# Design review: a nanobody against a DUF4911 domain-containing protein

This site on the DUF4911 domain-containing protein from Desulfurobacteriaceae poses a problem of mixed chemistry. Its largely helical surface sets aromatic rings and small aliphatic side chains beside acidic groups, so a binder has to cover the nonpolar area while accommodating the charges.

Target sequence: MKKAIMKGRNLLCKVDVKDIAFLNAIFEWYHEVATVRTKDRKEGLIELWIAPTFYEDALKAIDYLKSGGFVKKFEIVKEVGDDWHKE

Starting nanobody (VHH): EVQLVESGGGVVQPGGSLRLSCAASGFTVSKWWMSWVRQAPGKGPEWVSWIFPSRDSTFYADSVKGRFTISRDNSKNTLYLQMNSLRPEDTALYYCARDSGRIFDFLKYYSSQGTLVTVSS

Co-folded model of the target and the binder:
Amino acid sequence: MKKAIMKGRNLLCKVDVKDIAFLNAIFEWYHEVATVRTKDRKEGLIELWIAPTFYEDALKAIDYLKSGGFVKKFEIVKEVGDDWHKE
Amino acid sequence: EVQLVESGGGVVQPGGSLRLSCAASGFTVSKWWMSWVRQAPGKGPEWVSWIFPSRDSTFYADSVKGRFTISRDNSKNTLYLQMNSLRPEDTALYYCARDSGRIFDFLKYYSSQGTLVTVSS
Repeated sequence: MKKAIMKGRNLLCKVDVKDIAFLNAIFEWYHEVATVRTKDRKEGLIELWIAPTFYEDALKAIDYLKSGGFVKKFEIVKEVGDDWHKE
Repeated sequence: EVQLVESGGGVVQPGGSLRLSCAASGFTVSKWWMSWVRQAPGKGPEWVSWIFPSRDSTFYADSVKGRFTISRDNSKNTLYLQMNSLRPEDTALYYCARDSGRIFDFLKYYSSQGTLVTVSS
């Protein structure tokens, strides 16, 4: 088993389209935790690329944003595969 | 030390305008995620508007979009909230807040006093 020191956890998430810009700003502010990648803007699909040591922090942030009413929805659809080895 | 002092609240009729100010010391306002939060009588805190240091990206609660504008003046190290077309439901204590910079520690610094806005006919 080969250890990938750059590997993180990637979550495909469904959010309200109107919140995408806000979520980009949030994670730009907290950039050491995760990076947002927009997969399908019309369907509100984003990937959250979570740094290896910040998975639990990212989950807590999602829960905070939802329960506090800061976003309309933030659903984790699935964890997605790691394509970093493909360059 | 971080200090935030709000001012500009008052009593105004529905449809009126007010401009709130938040003078900051101990940090540079333009480098931080800043927000306005309000608390109406008998209710919990409700965020109103956010401004981020990256290109001054601004965001608003749906209830105030199109009526409120967050801004800042770096020469005065001061955050503002311009409130237009005020409604009775905007009646609240208004606070400015700064994020701590850590994900678990949102909105750590705000004045305990706030500035009162009362909208009544």

All structures here are predicted and every binding outcome is inferred from them, with nothing measured. Residues are numbered sequentially along each chain, not by an antibody convention. Each mutant is made from and compared with the parent, meaning the best design so far.

## 1. Ile103Phe

Applied to the starting design, Ile103Phe favors predicted binding. In the binder's third complementarity-determining region (CDR3), isoleucine touches target Tyr30 and Asp57. Phenylalanine keeps these neighbors and also reaches target Val33, Phe54, Ala58 and Ala61. The ring probably fills this mostly nonpolar recess better, although binder Trp33 loses contact with target Ile26. This mutant becomes the parent.

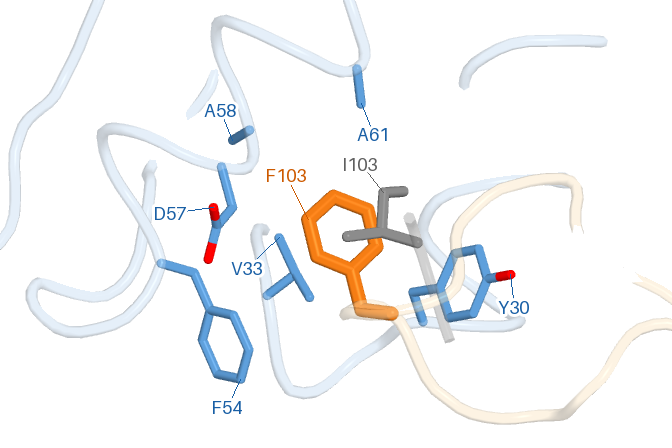
Ile103Phe, with the old side chain in gray, the new one in orange, and target Tyr30, Val33, Phe54, Asp57, Ala58 and Ala61 in blue. Throughout, dashed lines are the polar contacts of just the one model drawn; some don't hold up in repeat predictions, and the text doesn't count them.

## 2. Ser54Asp

When Ser54Asp is introduced into the parent, predicted binding declines. The CDR2 serine hydrogen-bonds to target Glu28, whereas aspartate puts a negative charge beside that carboxylate. Repulsion is the likely cost, and binder Phe103 also loses touch with target Phe54. Serine stays.

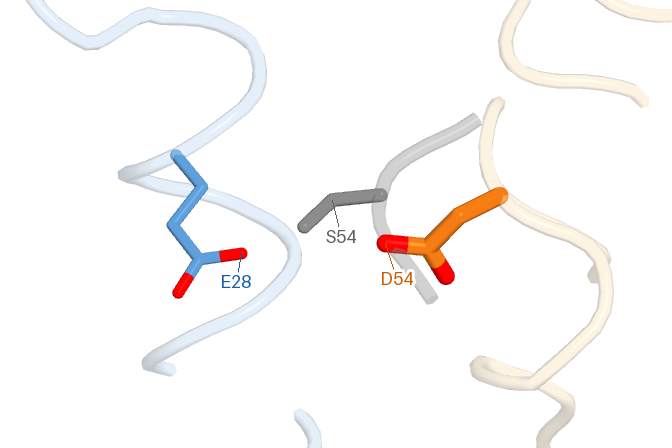
Ser54Asp beside target Glu28.

## 3. Gly101Leu

Compared with the parent, Gly101Leu produces far looser predicted binding. This CDR3 glycine only grazes target Trp29 and Tyr30, and the mutant cannot be placed reliably on the target. There may be no room for a bulky side chain, or the loop may need glycine's backbone freedom. The parent is kept.

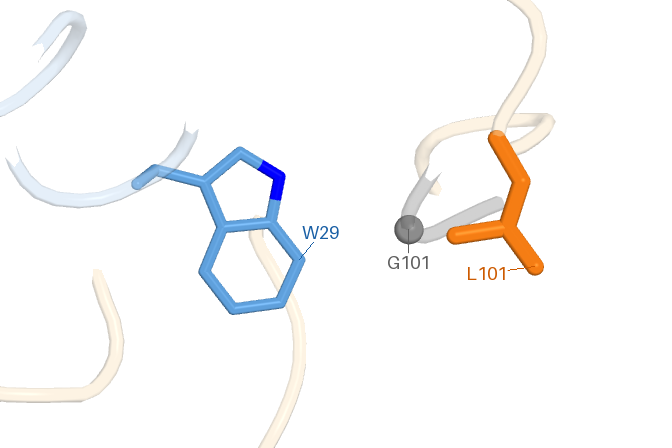
Gly101Leu near target Trp29.

## 4. Phe52Leu

For Phe52Leu, predicted binding is much lower. In CDR2, the phenylalanine lies against target Phe22, Ala25, Ile26 and Trp29, along one face of a helix. No dependable complex emerges with leucine, which is also hydrophobic but presumably lacks the broad, flat surface to span that face. Phenylalanine stays.

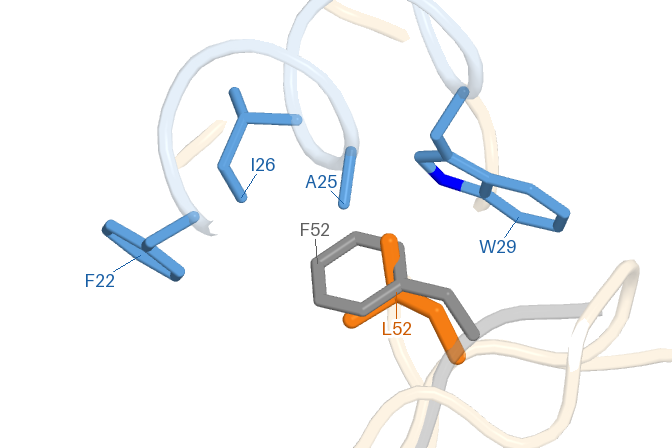
Phe52Leu with target Phe22, Ala25, Ile26 and Trp29.

## 5. Phe52Leu and Leu107Val

Applied together, Phe52Leu and Leu107Val strongly disfavor predicted binding. The pair removes the ring from the same helix face and shortens a CDR3 residue that rests against target Tyr64. The resulting binding mode is uncertain. Since Phe52Leu alone already causes a large drop, the effect of valine cannot be read, and neither substitution is kept.

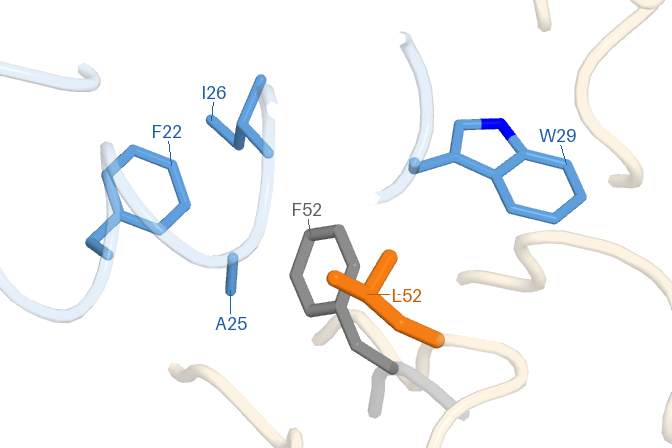
Phe52Leu in the double mutant, with target Phe22, Ala25, Ile26 and Trp29.

## 6. Pro53Leu and Phe103Met

When Pro53Leu and Phe103Met enter the parent, modelled binding declines sharply. Binder Pro53 normally meets target Trp29, while binder Phe103 occupies the recess around target Tyr30 and Ala58. The mutant yields no trustworthy contacts. Both substitutions trade a rigid ring for a flexible chain, so either or both could be responsible, and both are dropped.

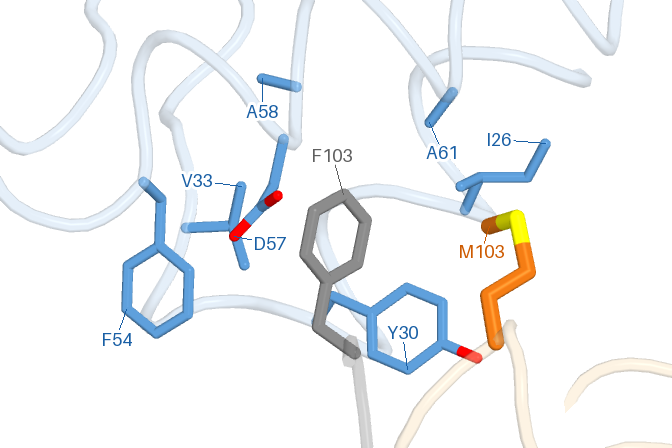
Phe103Met, with the mutant overlaid on the parent's pose, among target Ile26, Tyr30, Val33, Phe54, Asp57, Ala58 and Ala61.

## 7. Trp50Leu

Trp50Leu is predicted to bind far more loosely than the parent. At the base of CDR2, the tryptophan presses against target Phe22 and Phe70. With leucine, the binder has no well-defined placement, perhaps because a short, branched side chain cannot bridge those rings. The parent is unchanged.

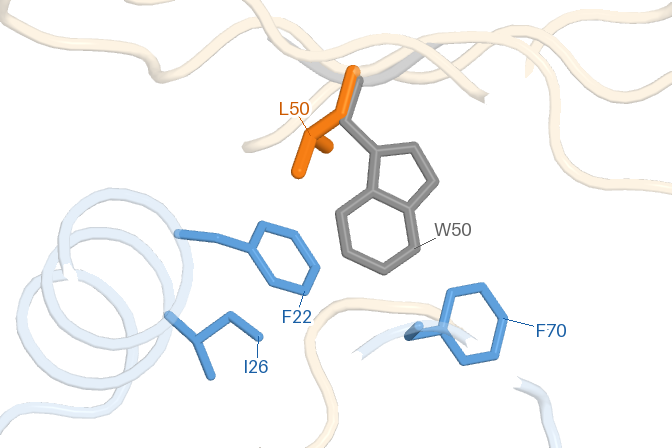
Trp50Leu overlaid on the parent's pose, with target Phe22, Ile26 and Phe70.

## 8. Phe59Ile

For Phe59Ile, computed binding is much lower. On the strand leaving CDR2, the phenylalanine covers target Ala21, Phe22 and Ala25. Alanines leave a shallow surface where a ring can lie flat, and branched isoleucine may fit it poorly, though the mutant complex is too uncertain to show this. The substitution is set aside.

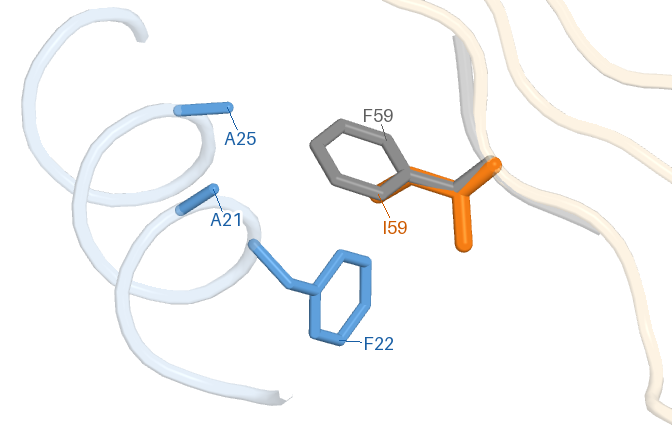
Phe59Ile overlaid on the parent's pose, with target Ala21, Phe22 and Ala25.

## 9. Asp99Tyr

Applied to the parent, Asp99Tyr strongly disfavors predicted binding. At the start of CDR3, the aspartate hydrogen-bonds to target Trp29 and Tyr30, whose side chains can both donate to a carboxylate. The mutant gives no credible complex. Tyrosine probably sacrifices those bonds while crowding the site, and aspartate stays.

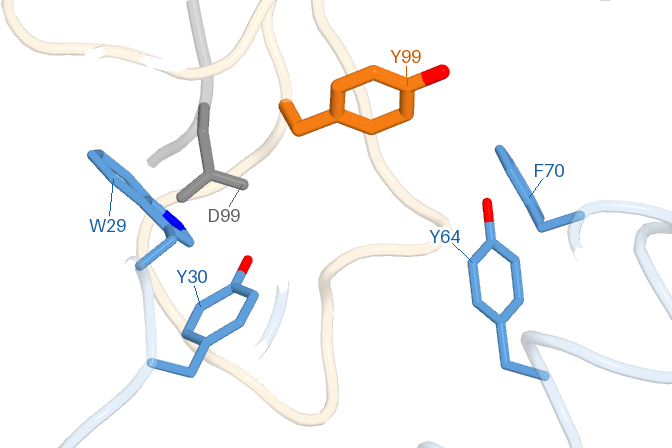
Asp99Tyr with target Trp29, Tyr30, Tyr64 and Phe70.

## 10. Phe59Asn

When Phe59Asn is introduced, predicted binding falls steeply. A small polar amide replaces the ring over target Ala21, Phe22 and Ala25, and the binder's position becomes unclear. Taken with the isoleucine result, this suggests that the patch needs a broad side chain as well as a nonpolar one. The parent stands.

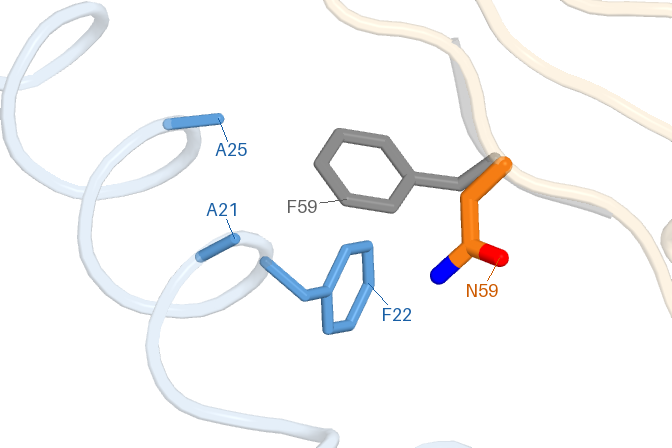
Phe59Asn overlaid on the parent's pose, with target Ala21, Phe22 and Ala25.

## 11. Gly101Trp

Relative to the parent, Gly101Trp produces far looser modelled binding. Glycine's glancing contact with target Trp29 and Tyr30 might look like an opening for aromatic stacking, but no reliable arrangement appears with tryptophan. As with leucine, crowding or a distorted loop is plausible. Glycine is retained.

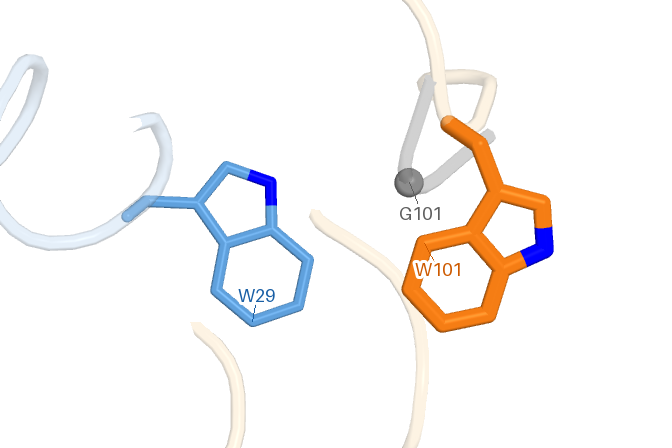
Gly101Trp near target Trp29.

## 12. Asp99Glu

For Asp99Glu, expected binding is much lower. Glutamate keeps the charge and adds only a methylene, yet the binder can no longer be positioned with confidence. The hydrogen bonds to target Trp29 and Tyr30 appear to depend on aspartate's exact reach, and the parent is kept.

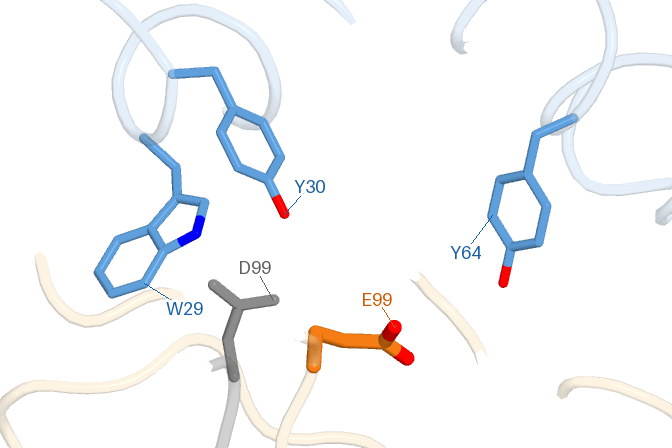
Asp99Glu with target Trp29, Tyr30 and Tyr64.

## 13. Phe104Arg

Applied to the parent, Phe104Arg favors predicted binding. This CDR3 phenylalanine leans on target Phe54 and Asp57. Arginine preserves that packing while adding a salt bridge to Asp57 and a hydrogen bond to the backbone of target Thr53. Its long chain and charged tip seem better matched to this acidic spot.

Elsewhere, binder Trp33 regains target Ile26, and binder Phe103 reaches target Phe27. The mutant, carrying Phe103 and Arg104, becomes the parent.

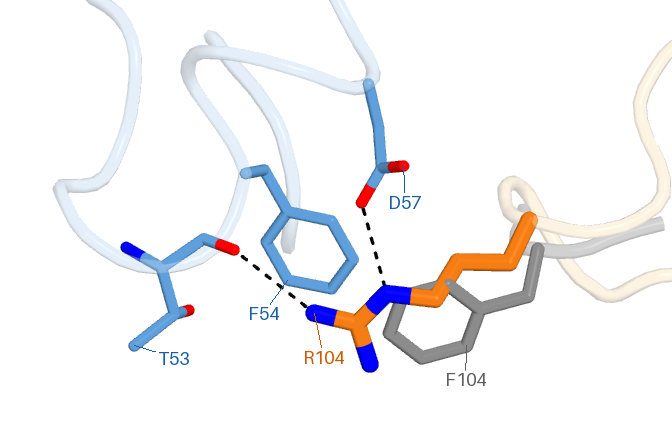
Phe104Arg with target Thr53, Phe54 and Asp57.

## 14. Ser54Lys

When Ser54Lys is introduced into the new parent, predicted binding holds roughly steady. Serine's hydrogen bond to target Glu28 gives way to simple packing, with no salt bridge, and binder Trp33 loses target Ile26. The hydrogen bond thus looks dispensable, which supports repulsion as the trouble with aspartate here. Lysine is not carried forward.

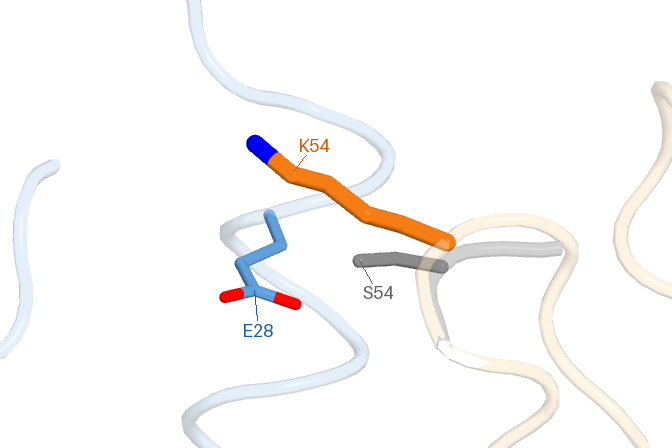
Ser54Lys beside target Glu28.

## 15. Arg104Leu

Compared with the parent, Arg104Leu produces looser predicted binding. Leucine still touches target Asp57 but forfeits the salt bridge, the hydrogen bond to target Thr53 and the contact with target Phe54. Both nonpolar residues tried here trail arginine, which suggests that its polar interactions matter. Arginine stays.

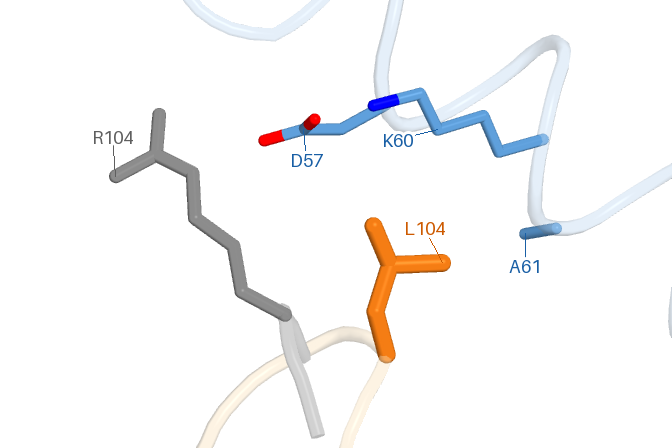
Arg104Leu, with the parent overlaid on the mutant's pose, near target Asp57, Lys60 and Ala61.

## 16. Trp32Lys

For Trp32Lys, predicted binding is much lower. Both side chains at this CDR1 position contact target Trp29, so the contacts alone do not explain the drop. A flexible, charged chain may be a poor substitute for the broad indole surface. Tryptophan is retained.

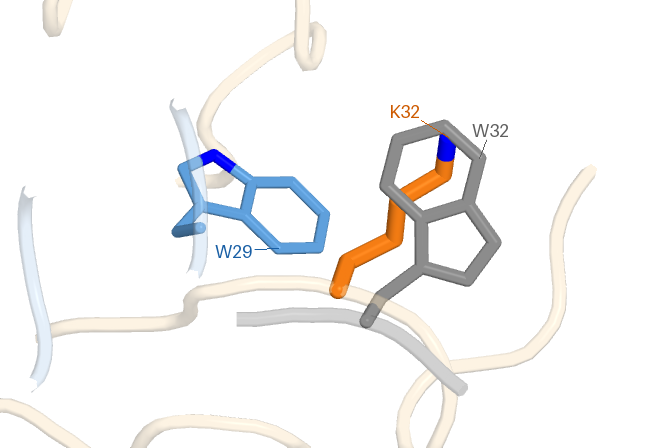
Trp32Lys next to target Trp29.

## 17. Trp50Met and Arg102Asp

Applied together, Trp50Met and Arg102Asp favor predicted binding. Methionine maintains tryptophan's contacts with target Phe22 and Phe70, perhaps because its unbranched chain reaches where leucine cannot. In CDR3, Arg102 only brushes target Tyr30, whereas Asp102 makes a backbone hydrogen bond to it. Binder Trp33 loses its contact with target Ile26.

Neither substitution is tested alone, so the gain belongs to the pair. Both pass into the new parent.

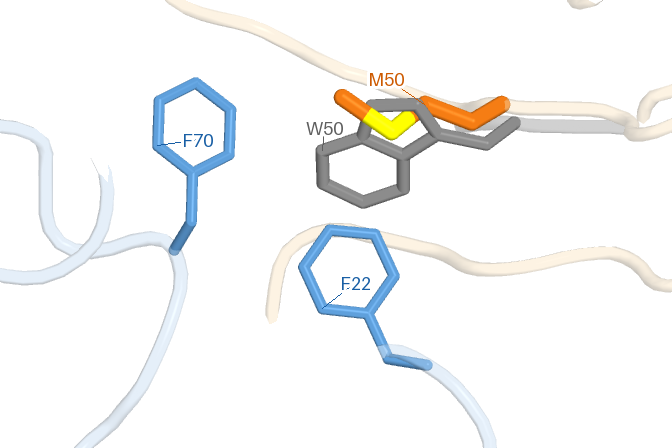
Trp50Met with target Phe22 and Phe70.

## 18. Phe59Arg and Arg104Glu

When Phe59Arg and Arg104Glu are introduced, predicted binding declines sharply. Arginine brings a charge to the position facing target Ala21, Phe22 and Ala25, while glutamate reverses the charge that pairs with target Asp57. Both are plausible liabilities, but the complex is poorly defined and their effects cannot be separated. Neither is kept.

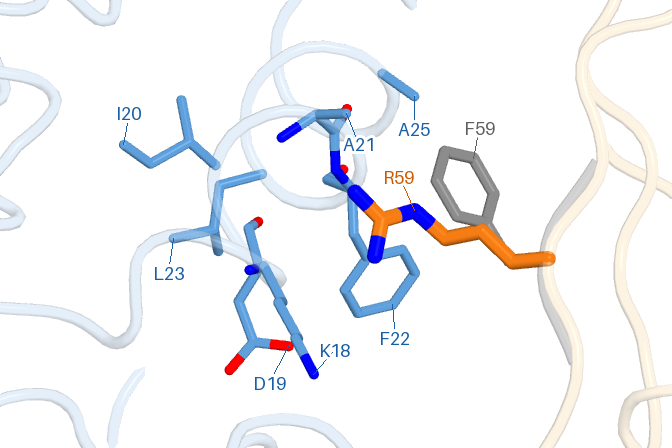
Phe59Arg, with the mutant overlaid on the parent's pose, near target residues including Ala21, Phe22 and Ala25.

## The best design

The best design is mutant 17, which carries Trp50Met, Arg102Asp, Ile103Phe and Phe104Arg. Its predicted binding is far better than that of the start, and its interface is modelled with moderate confidence.

Final sequence: EVQLVESGGGVVQPGGSLRLSCAASGFTVSKWWMSWVRQAPGKGPEWVSMIFPSRDSTFYADSVKGRFTISRDNSKNTLYLQMNSLRPEDTALYYCARDSGDFRDFLKYYSSQGTLVTVSS

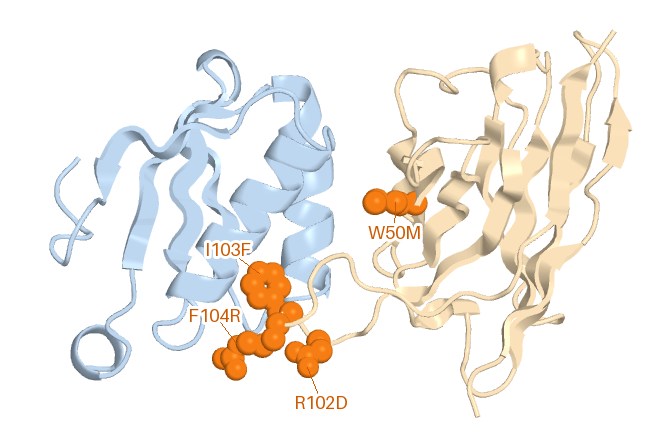
The final complex, with the target in pale blue, the binder in pale orange and the side chains that differ from the start as orange spheres.

## What this target wants from a binder

Along the target helix from Ala21 to Trp29, the predictions favor broad aromatic side chains: binder Trp32, Phe52 and Phe59. Every replacement tried at these positions is costly, even a hydrophobic one. Facing target Phe22 and Phe70, binder position 50 appears to need nonpolar reach, supplied by tryptophan or by methionine (tested only alongside Asp102) but not by leucine.

In CDR3, the predictions favor a short carboxylate at position 99 for target Trp29 and Tyr30, glycine at 101, phenylalanine at 103 to fill the recess by target Val33 and Ala58, and arginine at 104 to engage target Asp57 and the Thr53 backbone.

They argue against lengthening binder Asp99, adding bulk at 101 or making 104 nonpolar. Binder position 54 accepts serine or lysine, but a negative charge there, beside target Glu28, is disfavored.